The target is an acetyltransferase (GNAT) family protein from Aquabacterium.

Target sequence: MHPNATSEPSAMLYTTYQKIHTLTVEEVHRMHALFEAHYACSPLATFLDDLGRKEGAFVVRHKKTHQIVGFSTLGVYKFQLGGKTVKGLFSGDTIIERAHWGSRSLQTAFAWKLFLEALKSPFSRQYWLLISKGYKTYLLLARNFPEFHPQRGVPQPELESLVIDYCEALFPGKLNRQTMVLEFGEDANRLKADVAVITDEMRARDADIRFFESRNPSWQQGTELPCIARADLAAFSRAIVPFLWKVLKQRVAGKPAAAQVAQPRSA

Starting nanobody, numbered sequentially along its chain: QVQLQESGGGLVQAGGSLRLSCAASGSSLGLFLVGWYRQAPGKQRELVAVIFLDVTNYADSVKGRFTISRDNAKNTVYLQMDSLRPEDTAVYYCNAFDFARGGAQYWGQGTQVTVSS

Co-folded model of the target and the binder:
């Protein structure tokens, strides 16, 4: 994920979610061209096969030209947890042209899609599934979700079991069960993109960065830390209610009483 | 399209209790953020309590004394008000906020709560 650049404002872009079968041939070819610009060794046939397994894609377009400048994919999977079926939403790598790095359009569309999926099954557990190469992606999960794995100082064996299950389903043979990282070796679609360096000052300052590095110490060699966060309606309500409280309280405090028409004084 | 009807207001002595009800018709409240507001004479409305699913939040002035809850089968949200004080005197309004489907807000007519010293 490379959205740290600030080269263009997010107001220039918009993102739609499209089910895979609604994508046109032209859209898919453009998406493949973007993918090839970021990864080596991605033949069209392989790209199409991988894309065809997904539920949909977030397609990022420029507001004026409507040209596709980025995308991400979403897989929807079902797993067992304690005898109950749970839904997992796996986000793929974000691919956005460098000129448009820093846009929040995709993050907003993704958050909205997670919420809409939770509304479809309002009383069922739902999880966001992701694999993290660098500390920045891990911090996104760790700092925005109260129930997640791996969490510093908080063992969660049920979530760890789901991580094992989804890793074996999506990346068979790649999970090292001793270290709990995914090892892609020479099979990785490698970017030469800079993954943010972890310095001694960062380790001293940020316990979550130290924790990420301790759990994925070979991240510079391309290993990825599989993560999971609870993302059902109960989880959204715990994040949403304090936020909406502040918004609603500010709107009440900031709204003046309706202007009153002054009436003339008699006599 | 949801219509809200408050009830349960009245006159009560300081230290007493009341339970307000907000009954909804036209749509289920289950996916709305439901709130209670109050407005004393000559003052702005203030947000008192909210509930979305099982998650609640309260104004500092009422924490520990007021409890918001819901009964999905009756499509009704309650505000249990205990240890009432004269400064709780106000018209109480129920609000349903459909933040997920266009941001519509629906208001009840209000119910008067008067707390005598």
């Amino acid at each position: 994920m490379h959205p740290n650049a600030t080269s263009e404002p997010s107001a220039m872009l918009y993102t739609t979610y499209q089910k895979i079968h609604t994508l046109t041939v032209e859209e898919v070819h453009r998406m493949h061209a973007l993918f090839e610009a970021h990864y080596a060794c991605s033949p069209l046939a392989t790209f199409l096969d991988d894309l065809g397994r997904k539920e949909g894609a977030f397609v990022v377009r420029h507001k004026k030209t409507h040209q596709i400048v980025g995308f991400s994919t979403l897989g929807v999977y079902k797993f067992q947890l304690g005898g109950k079926t749970v839904k997992g939403l796996f986000s793929g790598d974000t691919i956005i042209e460098r000129a448009h790095w820093g846009s929040r359009s995709l993050q907003t569309a993704f958050a909205w899609k997670l919420f809409l999926e939770a509304l479809k099954s309002p009383f069922s557990r739902q999880y966001w599934l992701l694999i993290s190469k660098g500390y920045k992606t891990y911090l996104l999960l760790a700092r925005n979700f109260p129930e997640f794995h791996p969490q510093r100082g908080v063992p969660q064996p049920e979530l760890e079991s789901l991580v094992i299950d989804y890793c074996e389903a999506l990346f068979p043979g790649k999970l090292n069960r001793q270290t709990m990282v995914l090892e892609f070796g020479e099979d990785a679609n490698r970017l030469k993109a800079d993954v943010a360096v972890i310095t001694d000052e960062m380790r001293a300052r940020d316990a979550d960065i130290r924790f990420f590095e301790s759990r994925n110490p070979s991240w510079q060699q391309g290993t990825e830390l599989p993560c999971i966060a609870r993302a059902d309606l109960a989880a959204f309500s715990r994040a949403i209610v304090p936020f909406l409280w502040k918004v609603l309280k500010q709107r009440v405090a900031g709204k003046p009483a309706a202007a009153q028409v002054a009436q003339p004084r008699s006599a | 399209q949801v219509q809200l009807q408050e009830s349960g207001g009245g006159l009560v002595q300081a230290g007493g209790s009341l339970r307000l009800s907000c009954a909804a018709s036209g749509s289920s409240l289950g996916l709305f953020l439901v709130g209670w507001y109050r407005q004393a004479p000559g003052k702005q409305r203030e947000l008192v309590a909210v509930i979305f699913l099982d998650v609640t939040n309260y104004a500092d002035s009422v924490k520990g004394r007021f409890t918001i809850s819901r009964d999905n089968a009756k499509n009704t949200v309650y505000l249990q008000m205990d240890s009432l004080r004269p400064e709780d005197t106000a018209v109480y309004y129920c609000n349903a906020f459909d933040f997920a489907r266009g941001g519509a807000q629906y208001w009840g007519q209000g119910t008067q709560v008067t707390v005598s010293s």

All structures and binding effects here are computed, and none has been tested by experiment.

Q: What happens when the nanobody takes Leu33Phe in CDR1 together with Phe97Tyr and Phe99Tyr in CDR3?

A: Predicted binding is weaker, and the starting design remains the incumbent. Originally, Leu33 rests on target Leu244, Phe97 on target Leu248, and Phe99 on target Phe115, Ile240 and Leu244. Extra bulk and two hydroxyl groups may suit this oily surface poorly, but the variant cannot be placed reliably, and no single substitution can be blamed.

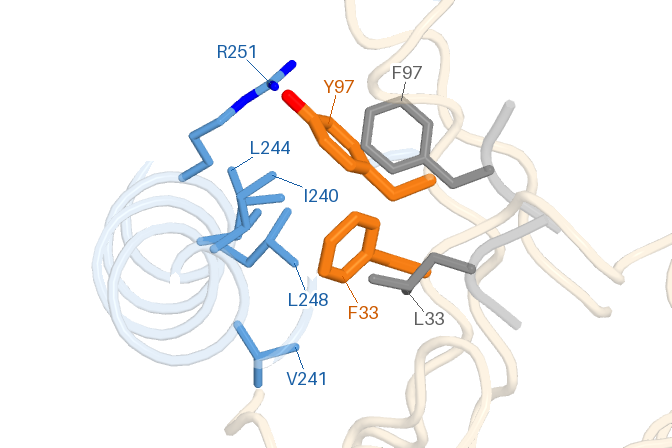
Phe97Tyr and Leu33Phe near target Leu244 and Leu248, with old side chains gray, new ones orange and target residues blue. Throughout, dashed lines are the polar contacts of just the one model drawn; the text follows the consensus of the predictions, so the two can differ.

Q: How does Leu31Phe in CDR1 fare alone?

A: Predicted affinity is much lower, so the substitution is dropped. Leu31 lies against target Leu119, whereas the variant has no dependable binding position. Both side chains are hydrophobic, which suggests a problem of shape: a broad, flat ring may not fit where branched leucine does.

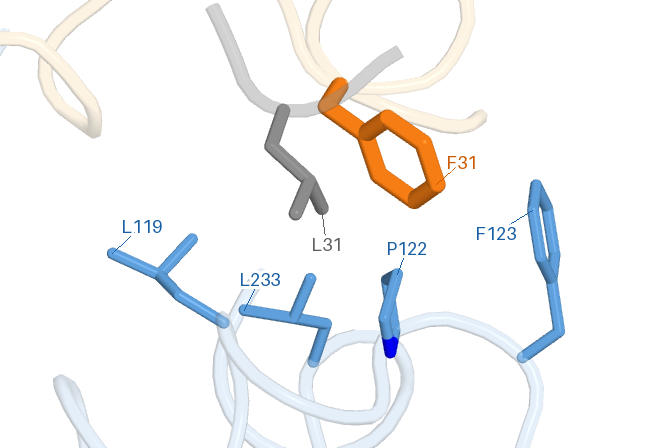
Leu31Phe with target Leu119, Pro122, Phe123 and Leu233.

Q: What does Phe99Lys do in CDR3?

A: It makes predicted binding far weaker and is not kept. Phe99 sits among target Phe115, Ile240 and Leu244, none of which can compensate a charge. The variant's placement is uncertain, but losing the ring and bringing an ammonium group into nonpolar surroundings is a likely cause.

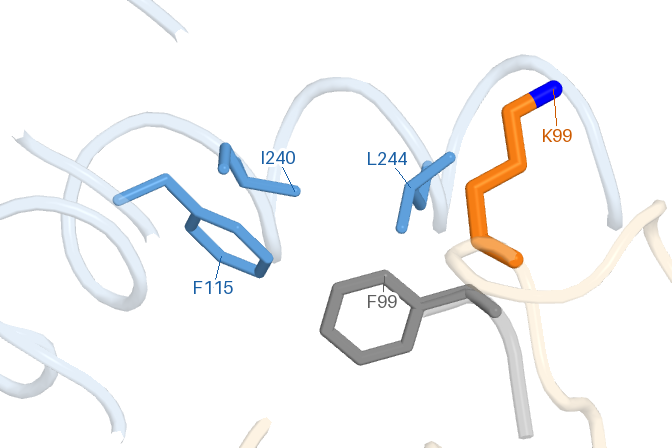
Phe99Lys with target Phe115, Ile240 and Leu244.

Q: Suppose Leu31Tyr is combined with Val55Trp and Tyr58Trp in CDR2. What follows?

A: The variant has lower predicted affinity than the incumbent, which stays. Before the change, Leu31 meets target Leu119, Val55 meets target Ser237, Arg238 and Val241, and Tyr58 only grazes target Trp245. Three larger side chains could crowd the interface, though without a trustworthy structure their effects cannot be traced.

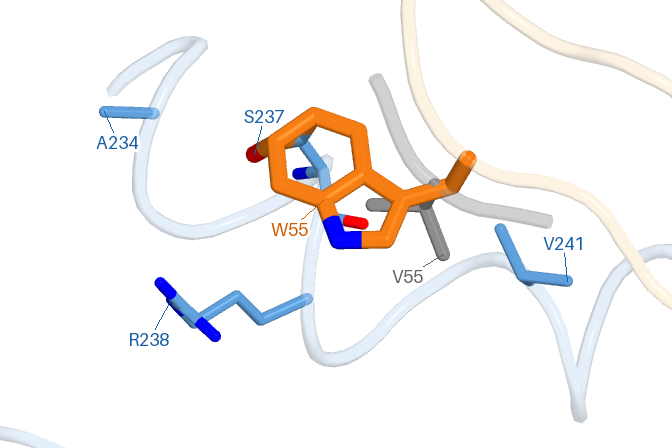
Val55Trp with target Ala234, Ser237, Arg238 and Val241.

Q: What is the effect of Ala100Phe in CDR3?

A: Predicted binding is about the same, and alanine stays. Ala100 has no lasting contact, while the phenylalanine reaches target Phe115 and Leu119 as the nanobody shifts. The ring suits those hydrophobic neighbors, but the shift may offset what it adds. New contacts do not guarantee a gain.

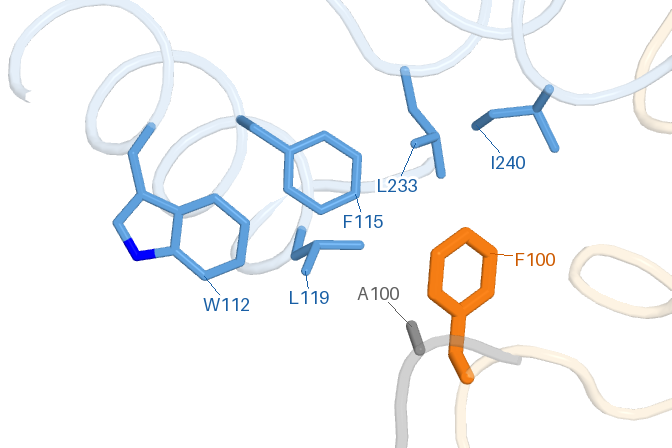
Ala100Phe with target Trp112, Phe115 and Leu119.

Q: How do Ala59Met in CDR2 and Phe99Pro and Ala100Val in CDR3 perform together?

A: Predicted affinity is far lower, and all three are discarded. In the incumbent, Ala59 touches target Trp245, Phe99 covers target Phe115, Ile240 and Leu244, and Ala100 makes no stable contact. No reliable arrangement emerges for the variant. Proline removes the aromatic ring and restricts the loop's backbone, while methionine may need more room than alanine; either could contribute.

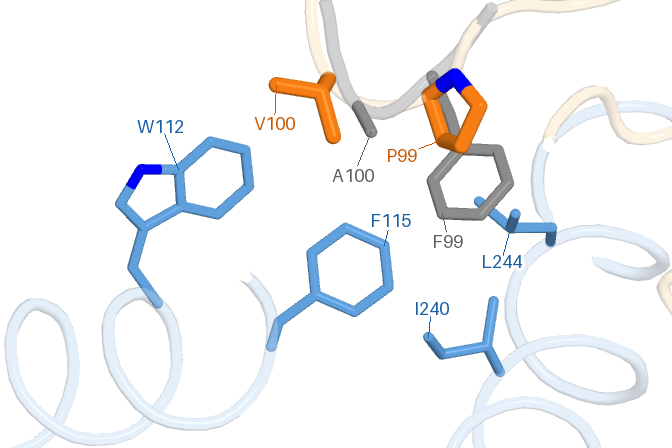
Phe99Pro and Ala100Val laid onto the earlier design's pose, near target Trp112, Phe115, Ile240 and Leu244.

Q: What comes of Gly102Arg in CDR3?

A: Predicted binding is stronger, and this variant becomes the incumbent. Neither glycine nor arginine touches the target consistently here, so direct contacts do not explain the gain. Replacing a flexible glycine might steady the loop, but that is conjecture.

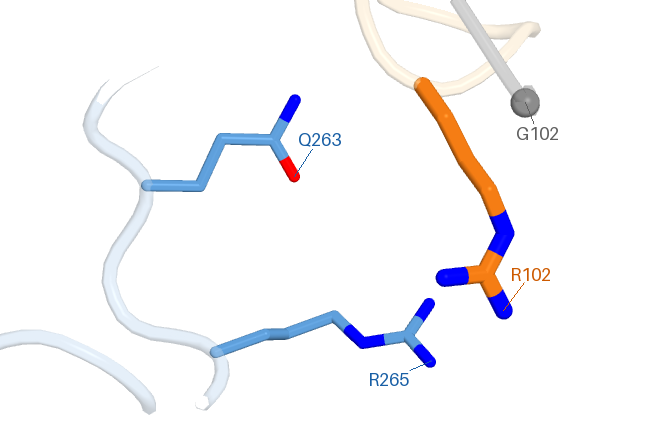
Gly102Arg with target Gln263 and Arg265.

Q: With Arg102 in place, what do Asn57Ser and Tyr58Thr in CDR2 do alongside Phe99Leu?

A: They give much lower predicted affinity and are not carried forward. The incumbent's Asn57 lies on target Trp245, which Tyr58 merely brushes, and its Phe99 now reaches target Trp112 and Leu119 as well as Phe115, Ile240 and Leu244. All three replacements are smaller and may leave gaps, although the variant's position is too uncertain to show this.

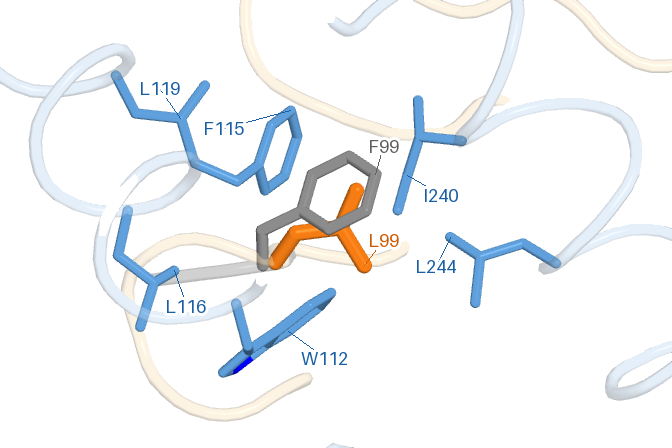
Phe99Leu laid onto the earlier design's pose, among target Trp112, Phe115, Leu119, Ile240 and Leu244.

Q: What about Leu31Tyr, Phe99Tyr and Arg102Ser together?

A: Binding is predicted to be far weaker, so the incumbent holds. Its Leu31 contacts target Leu119 and Pro122, its Phe99 occupies the hydrophobic patch around target Phe115, and its Arg102 has no regular partner. The variant yields no convincing complex. It brings hydroxyls to two nonpolar sites and removes the arginine that helped earlier, and these possible costs cannot be separated.

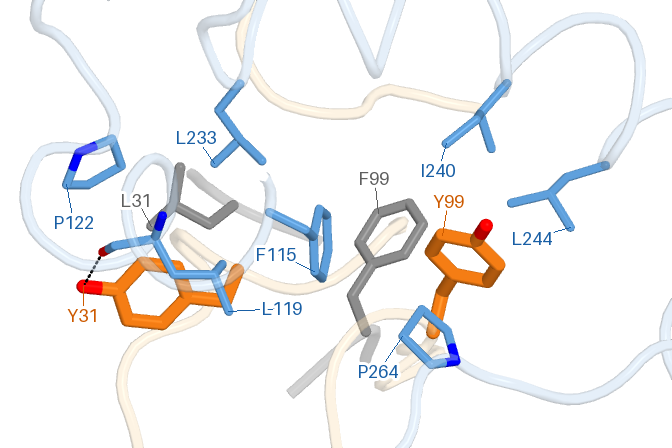
Phe99Tyr and Leu31Tyr with target Phe115, Leu119, Pro122, Ile240 and Leu244.

Q: What does Asn57Ser do by itself?

A: Predicted affinity is much lower, and asparagine is retained. Asn57 rests against target Trp245; with serine, the nanobody cannot be positioned with confidence. A flat amide can lie along an indole ring, and serine is probably too short to do so. This substitution could by itself account for the loss in the earlier variant containing it, which therefore says little about Tyr58Thr or Phe99Leu.

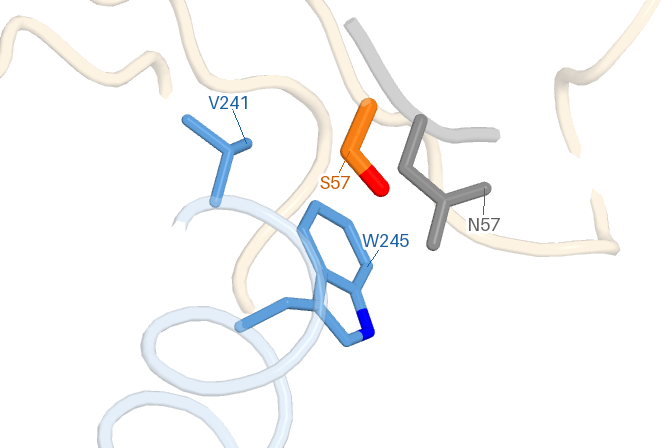
Asn57Ser with target Val241 and Trp245.

Q: How does the design respond to Gln105Phe in CDR3?

A: Its predicted binding is weaker, so glutamine stays. Gln105 only skims target Leu248 and Arg251, whereas phenylalanine settles against Leu248. That pairing looks favorable and does not explain the loss. A polar side chain may simply be better suited to this edge of the interface.

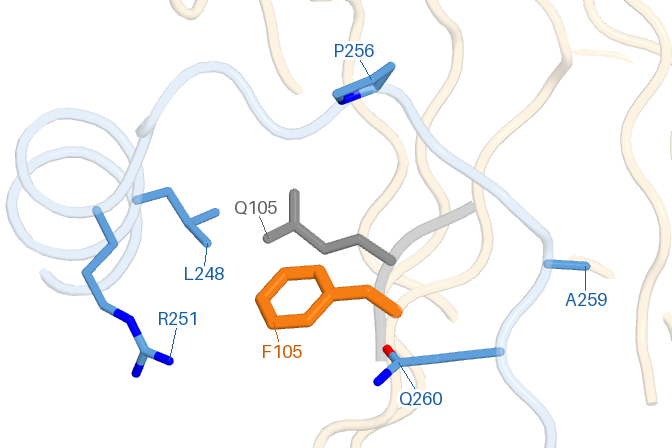
Gln105Phe with target Leu248 and Arg251.

Q: What results from three tyrosines, introduced as Leu31Tyr, Gly103Tyr and Gln105Tyr?

A: Far lower predicted affinity results, and none is kept. Tyr31 keeps the contact with target Pro122 but loses Leu119. Tyr103, like the glycine, finds no steady partner, and Tyr105 turns light contacts with target Leu248 and Arg251 into closer packing.

The nanobody also shifts. Its Ala100 gains target Leu119, but its Phe52 in CDR2 loses target Phe115 and Ile240, and its Phe97 loses target Leu244. The variant appears to trade central hydrophobic packing for peripheral contact.

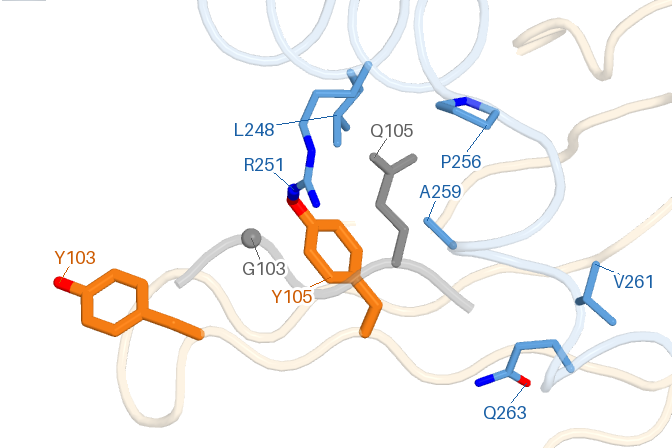
Gln105Tyr and Gly103Tyr with target Leu248, Arg251, Pro256 and Val261.

Q: How does Gly30Ser in CDR1 fare with Phe97Ile and Ala100Leu in CDR3?

A: Predicted affinity is higher, and all three join Arg102 in the new incumbent. Position 30 has no stable contact before or after. Phe97 lay on target Leu244 and Leu248, while Ile97 only grazes Leu248. Leu100 reaches target Leu119, which the alanine did not, and as the nanobody shifts, its Phe99 loses target Ile240.

The leucine pair is a plausible benefit, perhaps helped by the room left at position 97. Yet phenylalanine at 100 also reached target Leu119 without a gain, so the credit belongs to the combination.

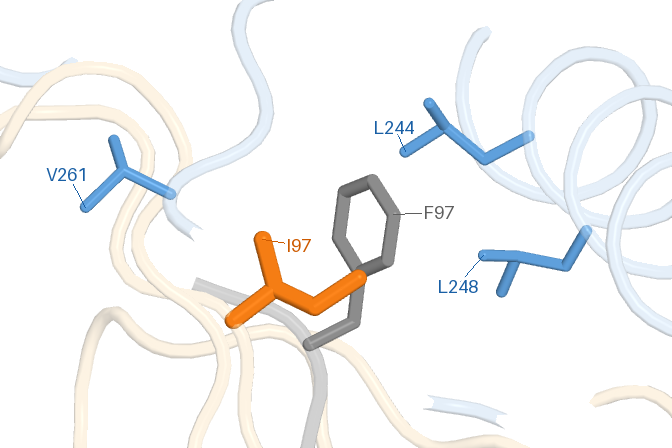
Phe97Ile with target Leu244, Leu248 and Val261.

Q: What happens with Val55Arg in CDR2?

A: Predicted binding is essentially unchanged, and valine stays. Both side chains contact target Ser237, Arg238 and Val241. Arginine's hydrocarbon stem can presumably stand in for valine, while its positive charge, close to that of target Arg238, may cancel any benefit from its extra length.

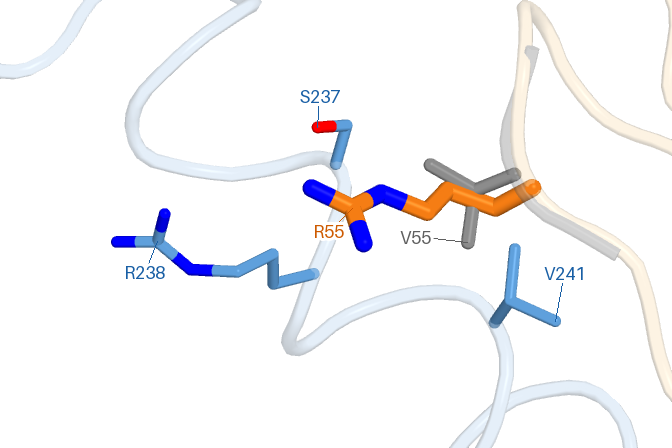
Val55Arg with target Ser237, Arg238 and Val241.

Q: What do Leu31Glu, Phe99Leu and Leu100Ala do as a set?

A: They make predicted binding weaker and are rejected. The nanobody adopts a different orientation. Position 31 leaves target Leu119 and Pro122 to touch Trp245 and form a salt bridge with Lys249. Position 99 keeps target Phe115 but exchanges Trp112, Leu119 and Leu244 for Val241 and Trp245, and position 100 moves from target Leu119 to Trp245. The salt bridge and other new contacts apparently do not repay the loss of the original hydrophobic fit.

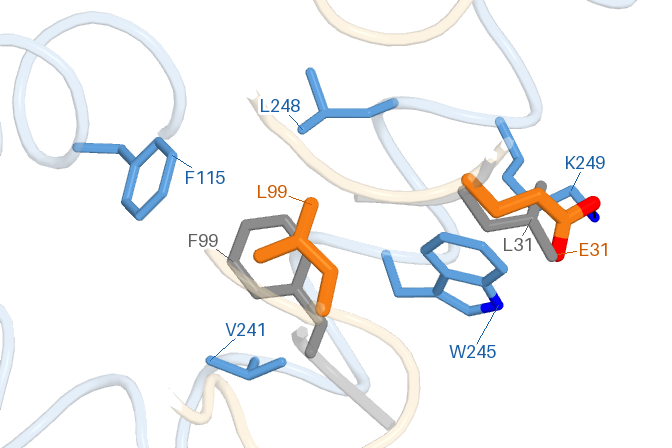
Phe99Leu and Leu31Glu, with the old binder laid onto the new pose, near target Phe115, Trp245 and Lys249.

Q: What is the effect of Ala104Leu in CDR3?

A: Predicted affinity stays about level, so the incumbent stands. Neither side chain makes a persistent contact, although the nanobody shifts and its Ile97 packs against target Leu248. Added hydrophobic bulk seems to offer little where it has no partner.

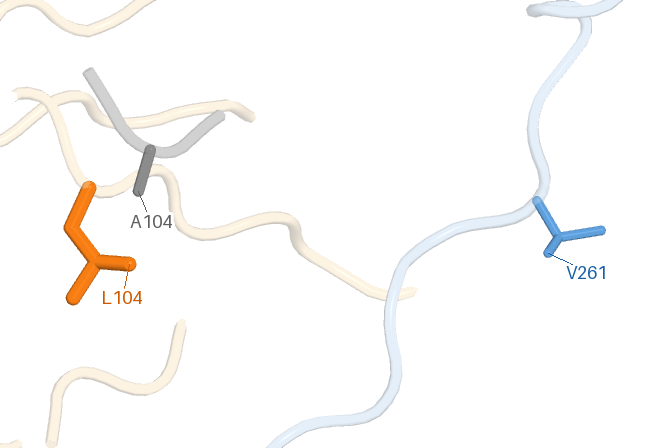
Ala104Leu with target Val261.

The best design overall carries Gly30Ser, Phe97Ile, Ala100Leu and Gly102Arg. Its predicted binding is much stronger than that of the starting nanobody, and its modeled interface is moderately confident.

Final sequence: QVQLQESGGGLVQAGGSLRLSCAASGSSLSLFLVGWYRQAPGKQRELVAVIFLDVTNYADSVKGRFTISRDNAKNTVYLQMDSLRPEDTAVYYCNAIDFLRRGAQYWGQGTQVTVSS

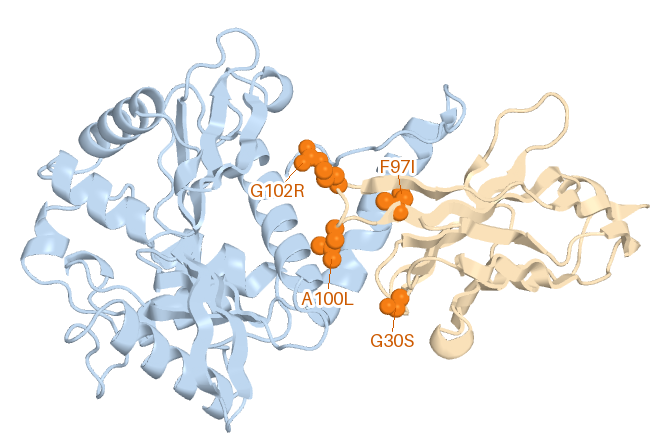
The final complex, with the target pale blue, the nanobody pale orange and side chains that differ from the start as orange spheres.

The predictions favor a binder that covers this target's largely helical, hydrophobic surface with closely fitting side chains. Binder Phe99 supplies an uncharged ring against target Trp112, Phe115, Leu119 and Leu244, while binder Phe52 meets target Phe115, Leu119, Ile240 and Val241. Branched aliphatic residues surround them: binder Leu31 on target Leu119 and Pro122, Leu100 on target Leu119, Leu33 on target Leu244, and Leu53 on target Leu233.

Target Trp245 is the other focus, contacted by binder Leu47, Val50, Asn57 and Ala59, with the amide at 57 favored over serine. The framework takes part too: binder Leu47 also reaches target Leu248 and Lys249, and binder Tyr37 meets target Val252. Several of these residues were never varied alone, so their importance is inferred from contacts.

In the binder, position 55 accepts valine or arginine. Arginine is favored over glycine at 102 despite lacking a steady contact, and Ser30, Ile97 and Leu100 are supported only as a group. The predictions argue against an aromatic ring at 31 or 105, lysine at 99, serine at 57, and new edge contacts that come at the expense of central hydrophobic packing.